Interviewer: The starting design is a nanobody against the protein component of ribonuclease P.

Target: MKKFNSIKKNSDFQKVYRTGRSFANKLLVMYVIKTEREDTRIGISVSKKVGNSVVRHHITRLVRESYRLNKDRVKTGLDIVVVARAAAKESDFKKIESAYLHLCGLHNILENRSENID

Nanobody: DVQLVESGGGLVQAGGSLRLSCAASGFTFSRMEMDWGRQAPGKGREWVSDIDASGGYTYYASSVKGRFTISRDNAKNTLYLQMNNLKPEDTALYYCVKEDIGSTDGFQVWGQGTQVTVSS

A model of the two together, with the target as the first chain:
């Protein structure tokens, strides 16, 4: 069974948020730090400006699913914080996943499967 | 301490323009997404617009899209809202907003606000 590697402590979450490298696009902001851990973990936050609790839980689920489906492509040893922006409330899964992967690319944290061919 | 100080409000005729400013201190402004919010008399707070840390990505509530422009000057730690073609329904106390995120305990910091009154 695959488990979600979540950032459990708020202090760890805040460390990524306050000190991590950040990039944004229309839908999301992503903060990343390198850690001494072997695994990669994710923290997700959705601003109250996105909507009511039903809308926010829906957007949280879309971001979590984007991480889950692409986890094997992401480098290990990272703590990642993703924050959904107001524009995310109008987005479906495909747009959220595309935005997530775009930020992973900007952070240069994707494992390049083609590198293993050389 | 986070401080957000809005200015530039006033009384303006319908169809007119105003430019709001927000002076920010107590945090690394250039790392933070920033927002404008407003509260009309007798109503709850309403989100108006946001802008990412770089200034490259903006988003607007449908009620103001095409009329309002959010911008920022990271060298001056200042957030702006250019408001054009103002309508009486834009009358509100306007706030600069910073989100302080957390896994469970995130909250928003709102300034004291600047009053915009649009007369017909």
């Amino acid at each position: 069974m695959k488990k979600f590697n979540s950032i459990k402590k708020n202090s760890d979450f805040q460390k990524v948020y306050r000190t991590g490298r950040s990039f944004a696009n229309k839908l999301l902001v992503m903060y990343v730090i390198k850690t001494e851990r072997e695994d990669t973990r994710i923290g997700i936050s959705v601003s109250k400006k996105v909507g009511n609790s039903v809308v926010r839980h829906h957007i949280t689920r879309l971001v979590r699913e984007s991480y889950r489906l692409n986890k094997d492509r992401v480098k290990t040893g990272l703590d990642i914080v993703v924050v959904a922006r107001a524009a995310a409330k109008e987005s479906d899964f495909k747009k959220i996943e595309s935005a997530y992967l775009h930020l992973c690319g900007l952070h240069n944290i994707l494992e390049n499967r083609s590198e293993n061919i050389d | 301490d986070v401080q957000l100080v809005e200015s530039g409000g006033g009384l303006v005729q319908a169809g007119g323009s105003l430019r709001l400013s927000c002076a920010a201190s107590g945090f690394t402004f250039s790392r933070m997404e920033m927002d404008w919010g407003r509260q009309a008399p007798g109503k709850g707070r309403e989100w108006v617009s946001d802008i990412d840390a770089s200034g490259g990505y903006t988003y607007y509530a449908s009620s103001v899209k095409g009329r309002f422009t959010i911008s920022r000057d990271n060298a001056k730690n200042t957030l702006y809202l250019q408001m054009n073609n103002l309508k009486p329904e834009d009358t509100a106390l306007y706030y600069c907003v910073k989100e302080d995120i957390g896994s469970t305990d995130g909250f928003q910091v709102w300034g004291q606000g600047t009053q915009v009154t649009v007369s017909s």

How does it sit?

Designer: Every structure and binding effect here is computed rather than measured. With each chain numbered sequentially, the binder's E33, D35 and D50 form salt bridges with target K49, and E33 and D50 also reach target R85. In CDR2, Y57 lies along target A24, N25 and K26, while I101 in CDR3 rests against target F13, Y17 and V83.

Interviewer: What does the first round, E33->I in CDR1, do?

Designer: Predicted affinity falls. Isoleucine touches target V29 and V83 but gives up the salt bridges to K49 and R85. The new hydrophobic contact apparently cannot repay the lost charge pairing.

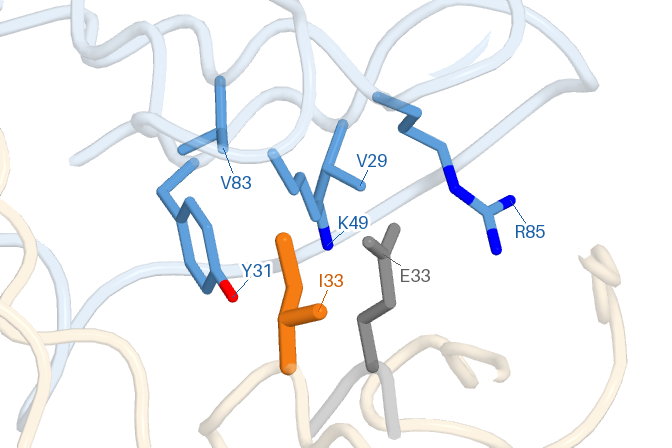
E33->I, with the old side chain gray, the new one orange, and target residues including V29, K49, V83 and R85 blue. Dashes in these pictures mark polar contacts in a single prediction; the discussion ignores those that don't recur across predictions.

Interviewer: And Y59->D, in CDR2?

Designer: Predicted binding is sharply reduced. Tyrosine covers target A86 and A87 and hydrogen-bonds to E90, whereas the aspartate variant has no reliable pose. A short acid probably suits neither the alanines nor the nearby glutamate.

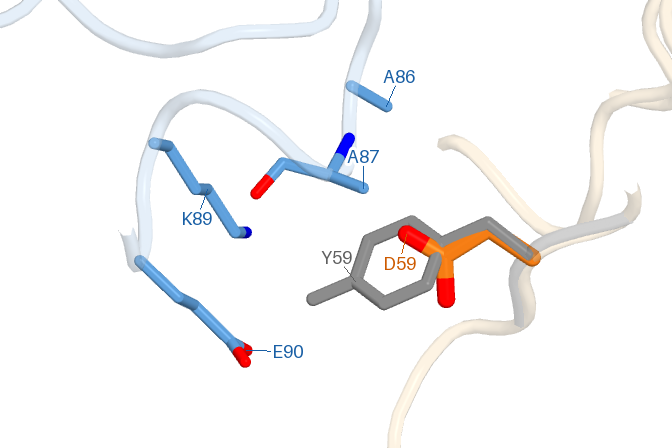
Y59->D, laid onto the earlier pose beside target A86, A87 and E90.

Interviewer: What about A53->P, in the same loop?

Designer: Predicted affinity is much higher, and this becomes the parent sequence, on which further swaps are made. Alanine has no steady contact, but proline meets target V29. Binder R31 also adds contacts with target R18 and Y31, and binder E99 with target K49. Proline's rigid ring may steady the loop.

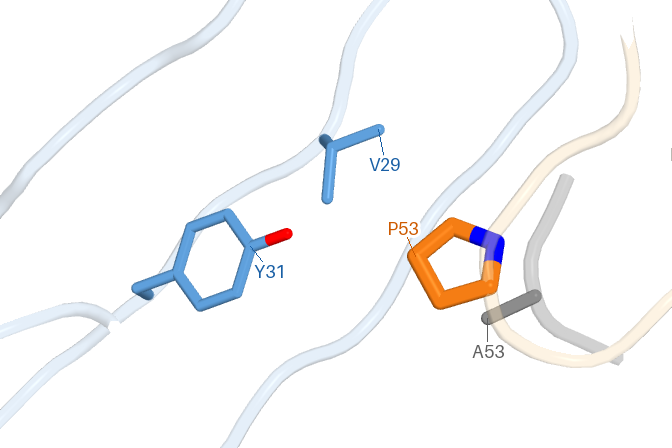
A53->P, with target V29 and Y31.

Interviewer: How does Y59->W fare?

Designer: Predicted binding is essentially unchanged, so tyrosine stays. Either ring covers target A86 and A87. Binder D105 gains contact with target R56, while binder D35 and W47 lose some packing.

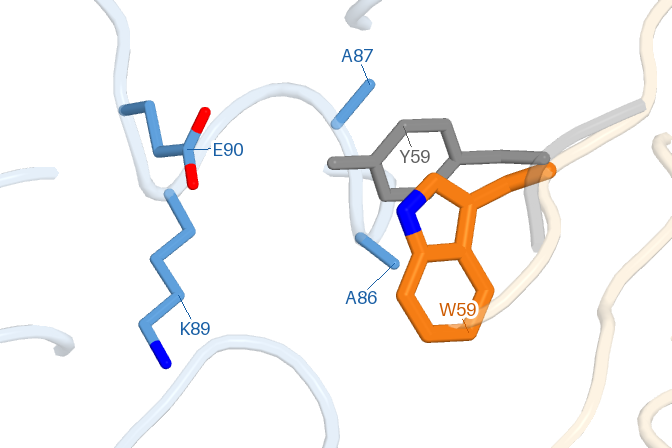
Y59->W, near target A86, A87 and E90.

Interviewer: And R31->D, in CDR1?

Designer: It is predicted to weaken binding greatly. Arginine hydrogen-bonds to the backbone of target Y17, R18 and G20; with aspartate, the binder's placement is uncertain. Backbone oxygens welcome a hydrogen-bond donor, so an acid is probably a poor partner.

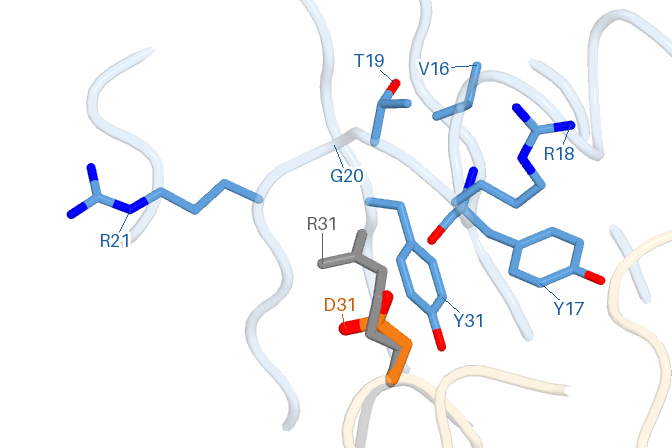
R31->D, overlaid on the earlier pose by target Y17, R18 and G20.

Interviewer: What comes of S103->L, in CDR3?

Designer: Predicted affinity holds about level, and serine is kept. Serine only grazes target N10 and I44, while leucine lies against K8, K9, N10 and F13. Binder I101 loses its contact with target Y31, which may offset that extra packing.

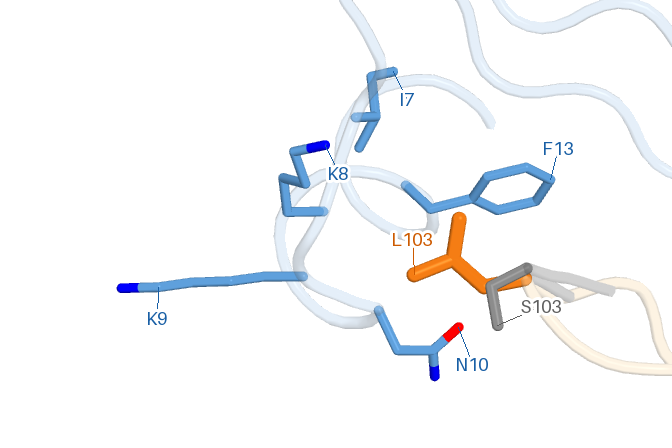
S103->L, with target K8, K9, N10 and F13.

Interviewer: What about E33->D?

Designer: Predicted affinity drops steeply. The charge is the same, yet a pose with salt bridges to target K49 and R85 gives way to no dependable pose. Aspartate is one carbon shorter, so reach may matter, though that doesn't explain why isoleucine costs less.

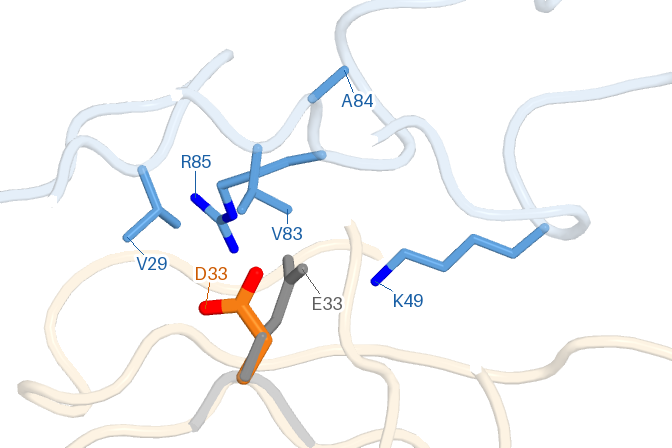
E33->D, laid onto the earlier pose near target K49 and R85.

Interviewer: And Y59->F?

Designer: Predicted binding is much the same, and the parent sequence stands. Phenylalanine still covers target A86 and A87, although binder Q108 loses a hydrogen bond to target S47. The ring seems to matter more than the hydroxyl.

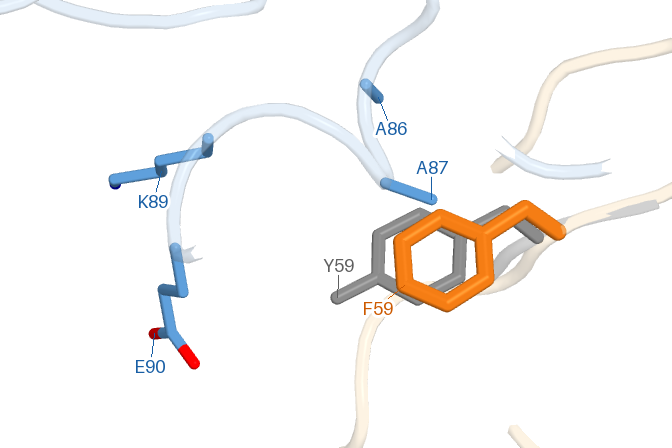
Y59->F, beside target A86 and A87.

Interviewer: What happens with I51->Y, in CDR2?

Designer: Predicted affinity is far lower. Isoleucine merely brushes target R85, yet the tyrosine variant cannot be placed with confidence. The contacts don't explain this; perhaps the larger ring disturbs the nanobody's own packing.

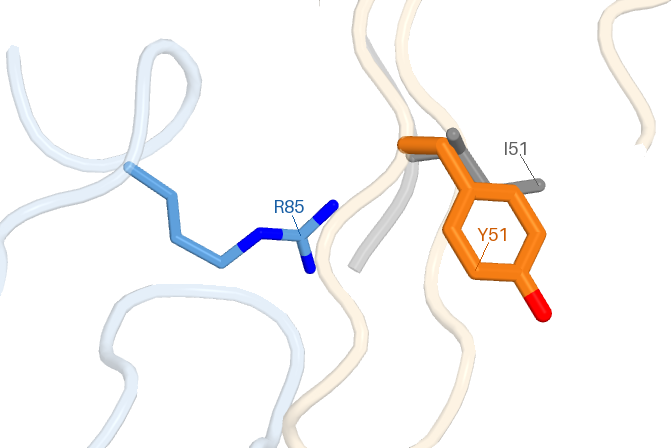
I51->Y, superimposed on the earlier pose by target R85.

Interviewer: And M32->Y, in CDR1?

Designer: Predicted binding is about unchanged, so methionine remains. Both side chains lean on target Y17, and an added contact between binder D50 and target K49 brings no clear benefit.

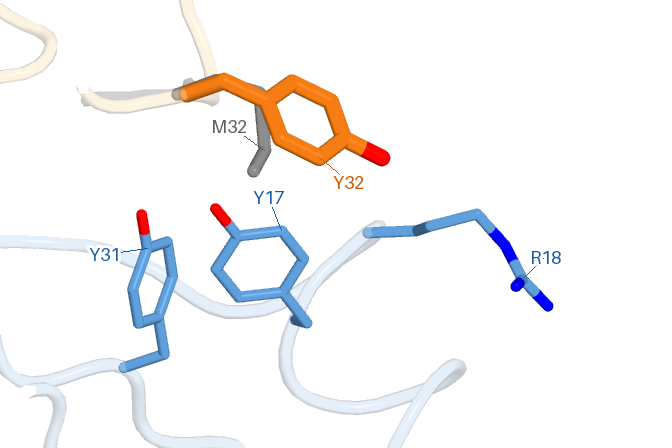
M32->Y, with target Y17, R18 and Y31.

Interviewer: How about E33->W?

Designer: Predicted binding is greatly reduced, with no trustworthy pose. Tryptophan cannot replace glutamate's salt bridges to target K49 and R85, and its bulk may crowd the site. Taken together, the swaps here suggest a need for both charge and fit.

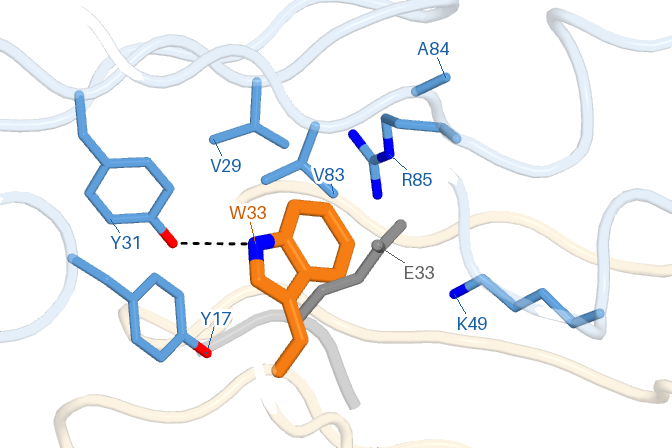
E33->W, among target V29, K49, V83 and R85.

Interviewer: What does I101->L do in CDR3?

Designer: Predicted affinity hardly moves, and isoleucine stays. Leucine retains contact with target Y17 and V83 but loses F13 and Y31. This hydrophobic patch seems to tolerate a different shape of the same size.

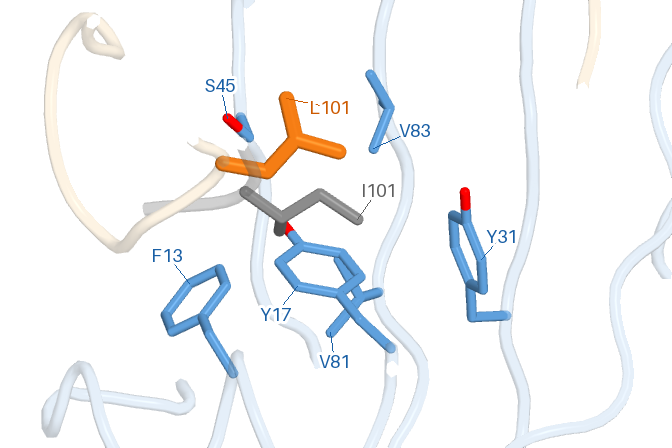
I101->L, with target F13, Y17, Y31 and V83.

Interviewer: And R31->K?

Designer: Predicted affinity rises, and lysine joins P53 in the parent sequence. Hydrogen bonds to target G20 and Y31 persist, those to Y17 and R18 go, and binder S103 gains one to the backbone of target K8. Positive charge seems to suit this spot, but the contacts don't clearly explain lysine's advantage.

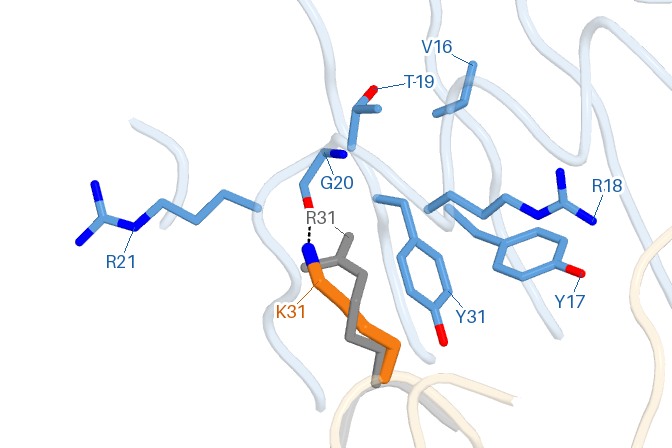
R31->K, near target Y17, R18, G20 and Y31.

Interviewer: What about I101->W?

Designer: This swap is predicted to weaken binding. Tryptophan keeps contact with target Y17, Y31 and V83 and adds S45 and Q14. However, binder M32 leaves target Y17, and binder D50 loses its hydrogen bond to target A86. The large ring may fit only by shifting other parts of the interface.

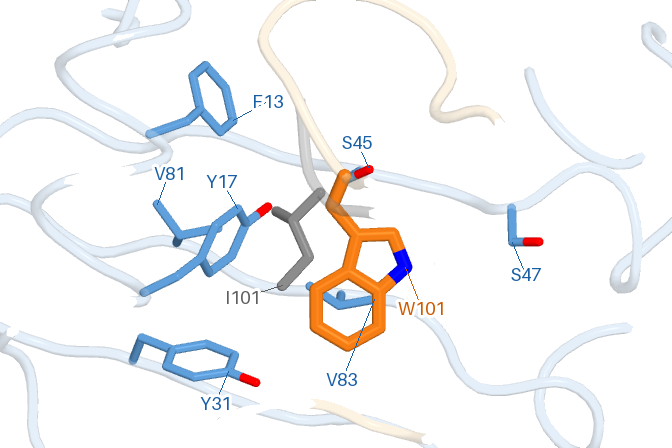
I101->W, with target Y17, Y31, S45 and V83.

Interviewer: And T104->S, in CDR3?

Designer: There is no real change in predicted binding, so threonine is retained. Neither residue touches the target steadily, and a new backbone hydrogen bond from binder G102 to target S45 makes little apparent difference.

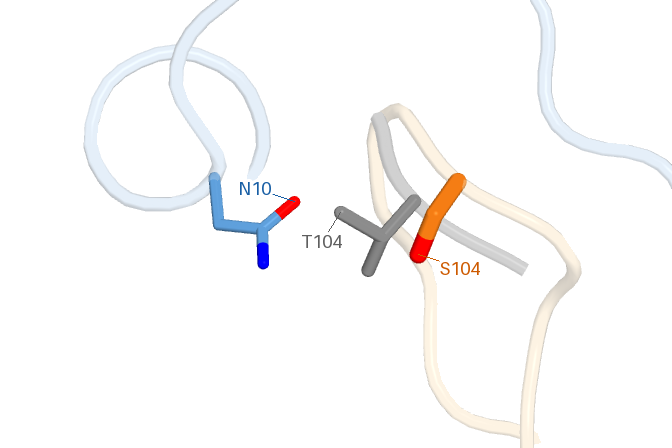
T104->S, shown with target N10.

Interviewer: How does the round with D50->W, in CDR2, go?

Designer: Predicted affinity falls a long way. Aspartate pairs with target K49 and R85 and hydrogen-bonds to the backbone of A86. Tryptophan yields no convincing pose, plausibly because it puts neutral bulk where those basic residues favor an acid.

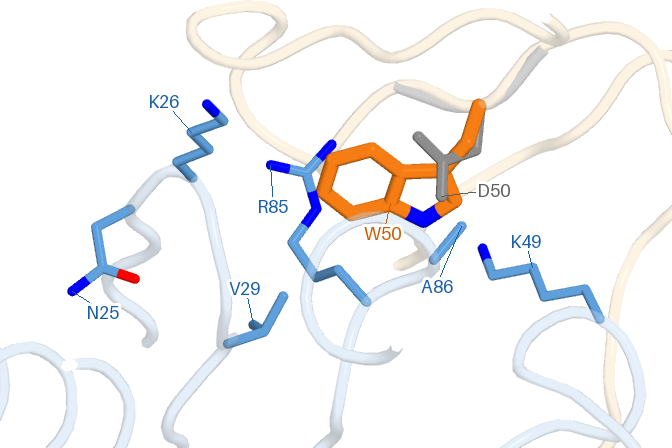
D50->W, laid onto the earlier pose by target K49, R85 and A86.

Interviewer: And Y57->W, in that loop?

Designer: Predicted binding is improved, and W57 enters the parent sequence. Tryptophan keeps the packing along target A24, N25 and K26 and adds a hydrogen bond to the backbone of A24, which may account for the gain. CDR3 contacts shift too, forming with target S45, S47 and K48 and breaking with K8, F13 and R56.

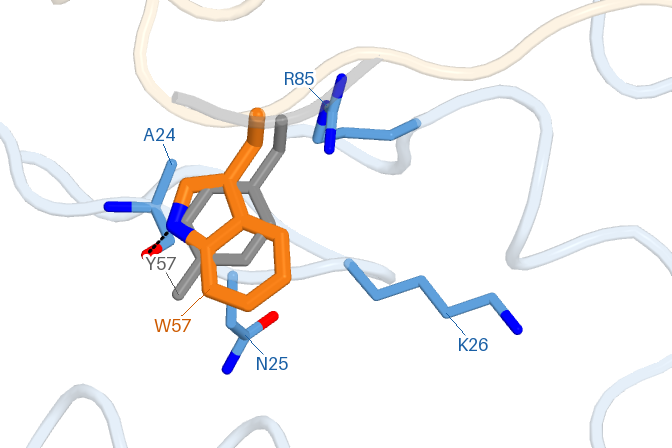
Y57->W, alongside target A24, N25, K26 and R85.

Interviewer: What about W57->S?

Designer: Predicted affinity is much lower. Serine hydrogen-bonds to target R85 but no longer covers A24, N25 and K26. Both aromatic residues do, which suggests that this stretch favors a broad, flat partner.

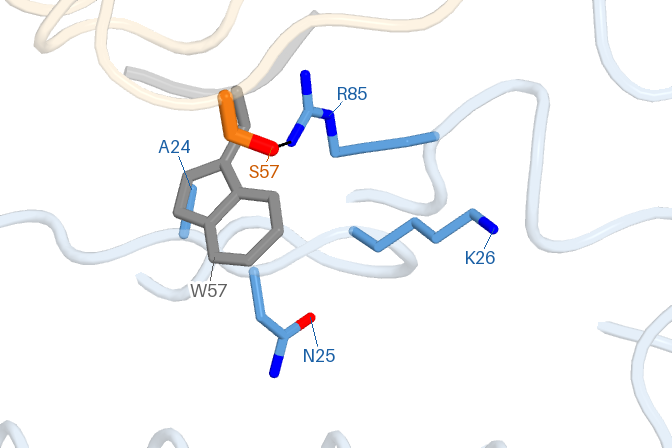
W57->S, with target A24, N25, K26 and R85.

Interviewer: And G102->R, in CDR3?

Designer: Predicted binding is severely reduced. Glycine's backbone hydrogen-bonds to target S45. With arginine the binder takes a different pose, where the new side chain meets target E65, L69 and F93, pairing with E65 but sitting near the like-charged R68. The original pose may lack room for so long a side chain.

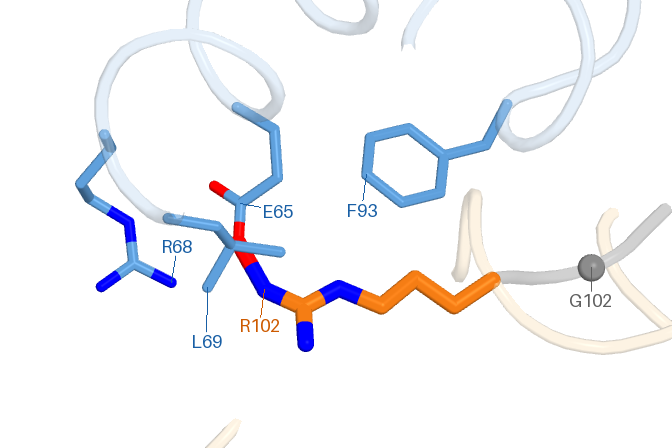
G102->R, with the old binder laid onto the new pose near target E65, R68, L69 and F93.

Interviewer: Which design is best overall?

Designer: The one carrying R31->K/A53->P/Y57->W, whose predicted affinity is far higher than the starting design's and whose interface is modelled with confidence.

Its sequence: DVQLVESGGGLVQAGGSLRLSCAASGFTFSKMEMDWGRQAPGKGREWVSDIDPSGGWTYYASSVKGRFTISRDNAKNTLYLQMNNLKPEDTALYYCVKEDIGSTDGFQVWGQGTQVTVSS

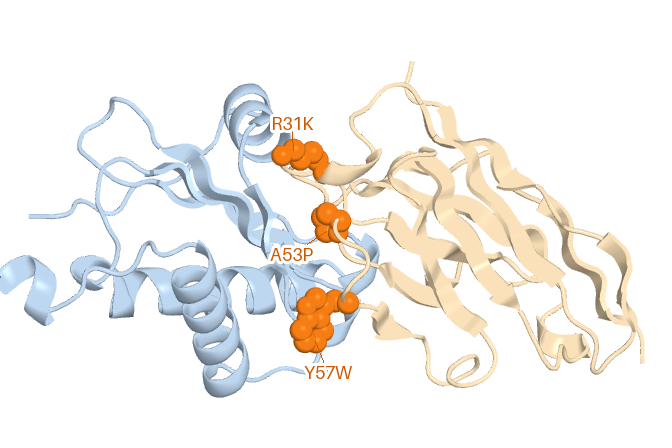
The whole final complex, with the target pale blue, the binder pale orange and the side chains of R31->K/A53->P/Y57->W as orange spheres.

Interviewer: So what does this target want from a binder?

Designer: The predictions favor acids facing target K49 and R85, particularly glutamate at binder position 33 and aspartate at 50. Around them, they favor proline at 53 against target V29, tryptophan at 57 along target A24 to K26, and an aromatic ring at 59 over target A86 and A87. Binder position 31 suits a positive hydrogen-bond donor, preferably lysine, and 101 a medium-sized hydrophobic side chain.

They argue against aspartate at 31 or 59, shortening or replacing the acid at 33, a small residue at 57, and added bulk at 50, 51, 101 or 102. Extra contacts alone do not ensure higher predicted affinity, especially when they come at the expense of existing ones.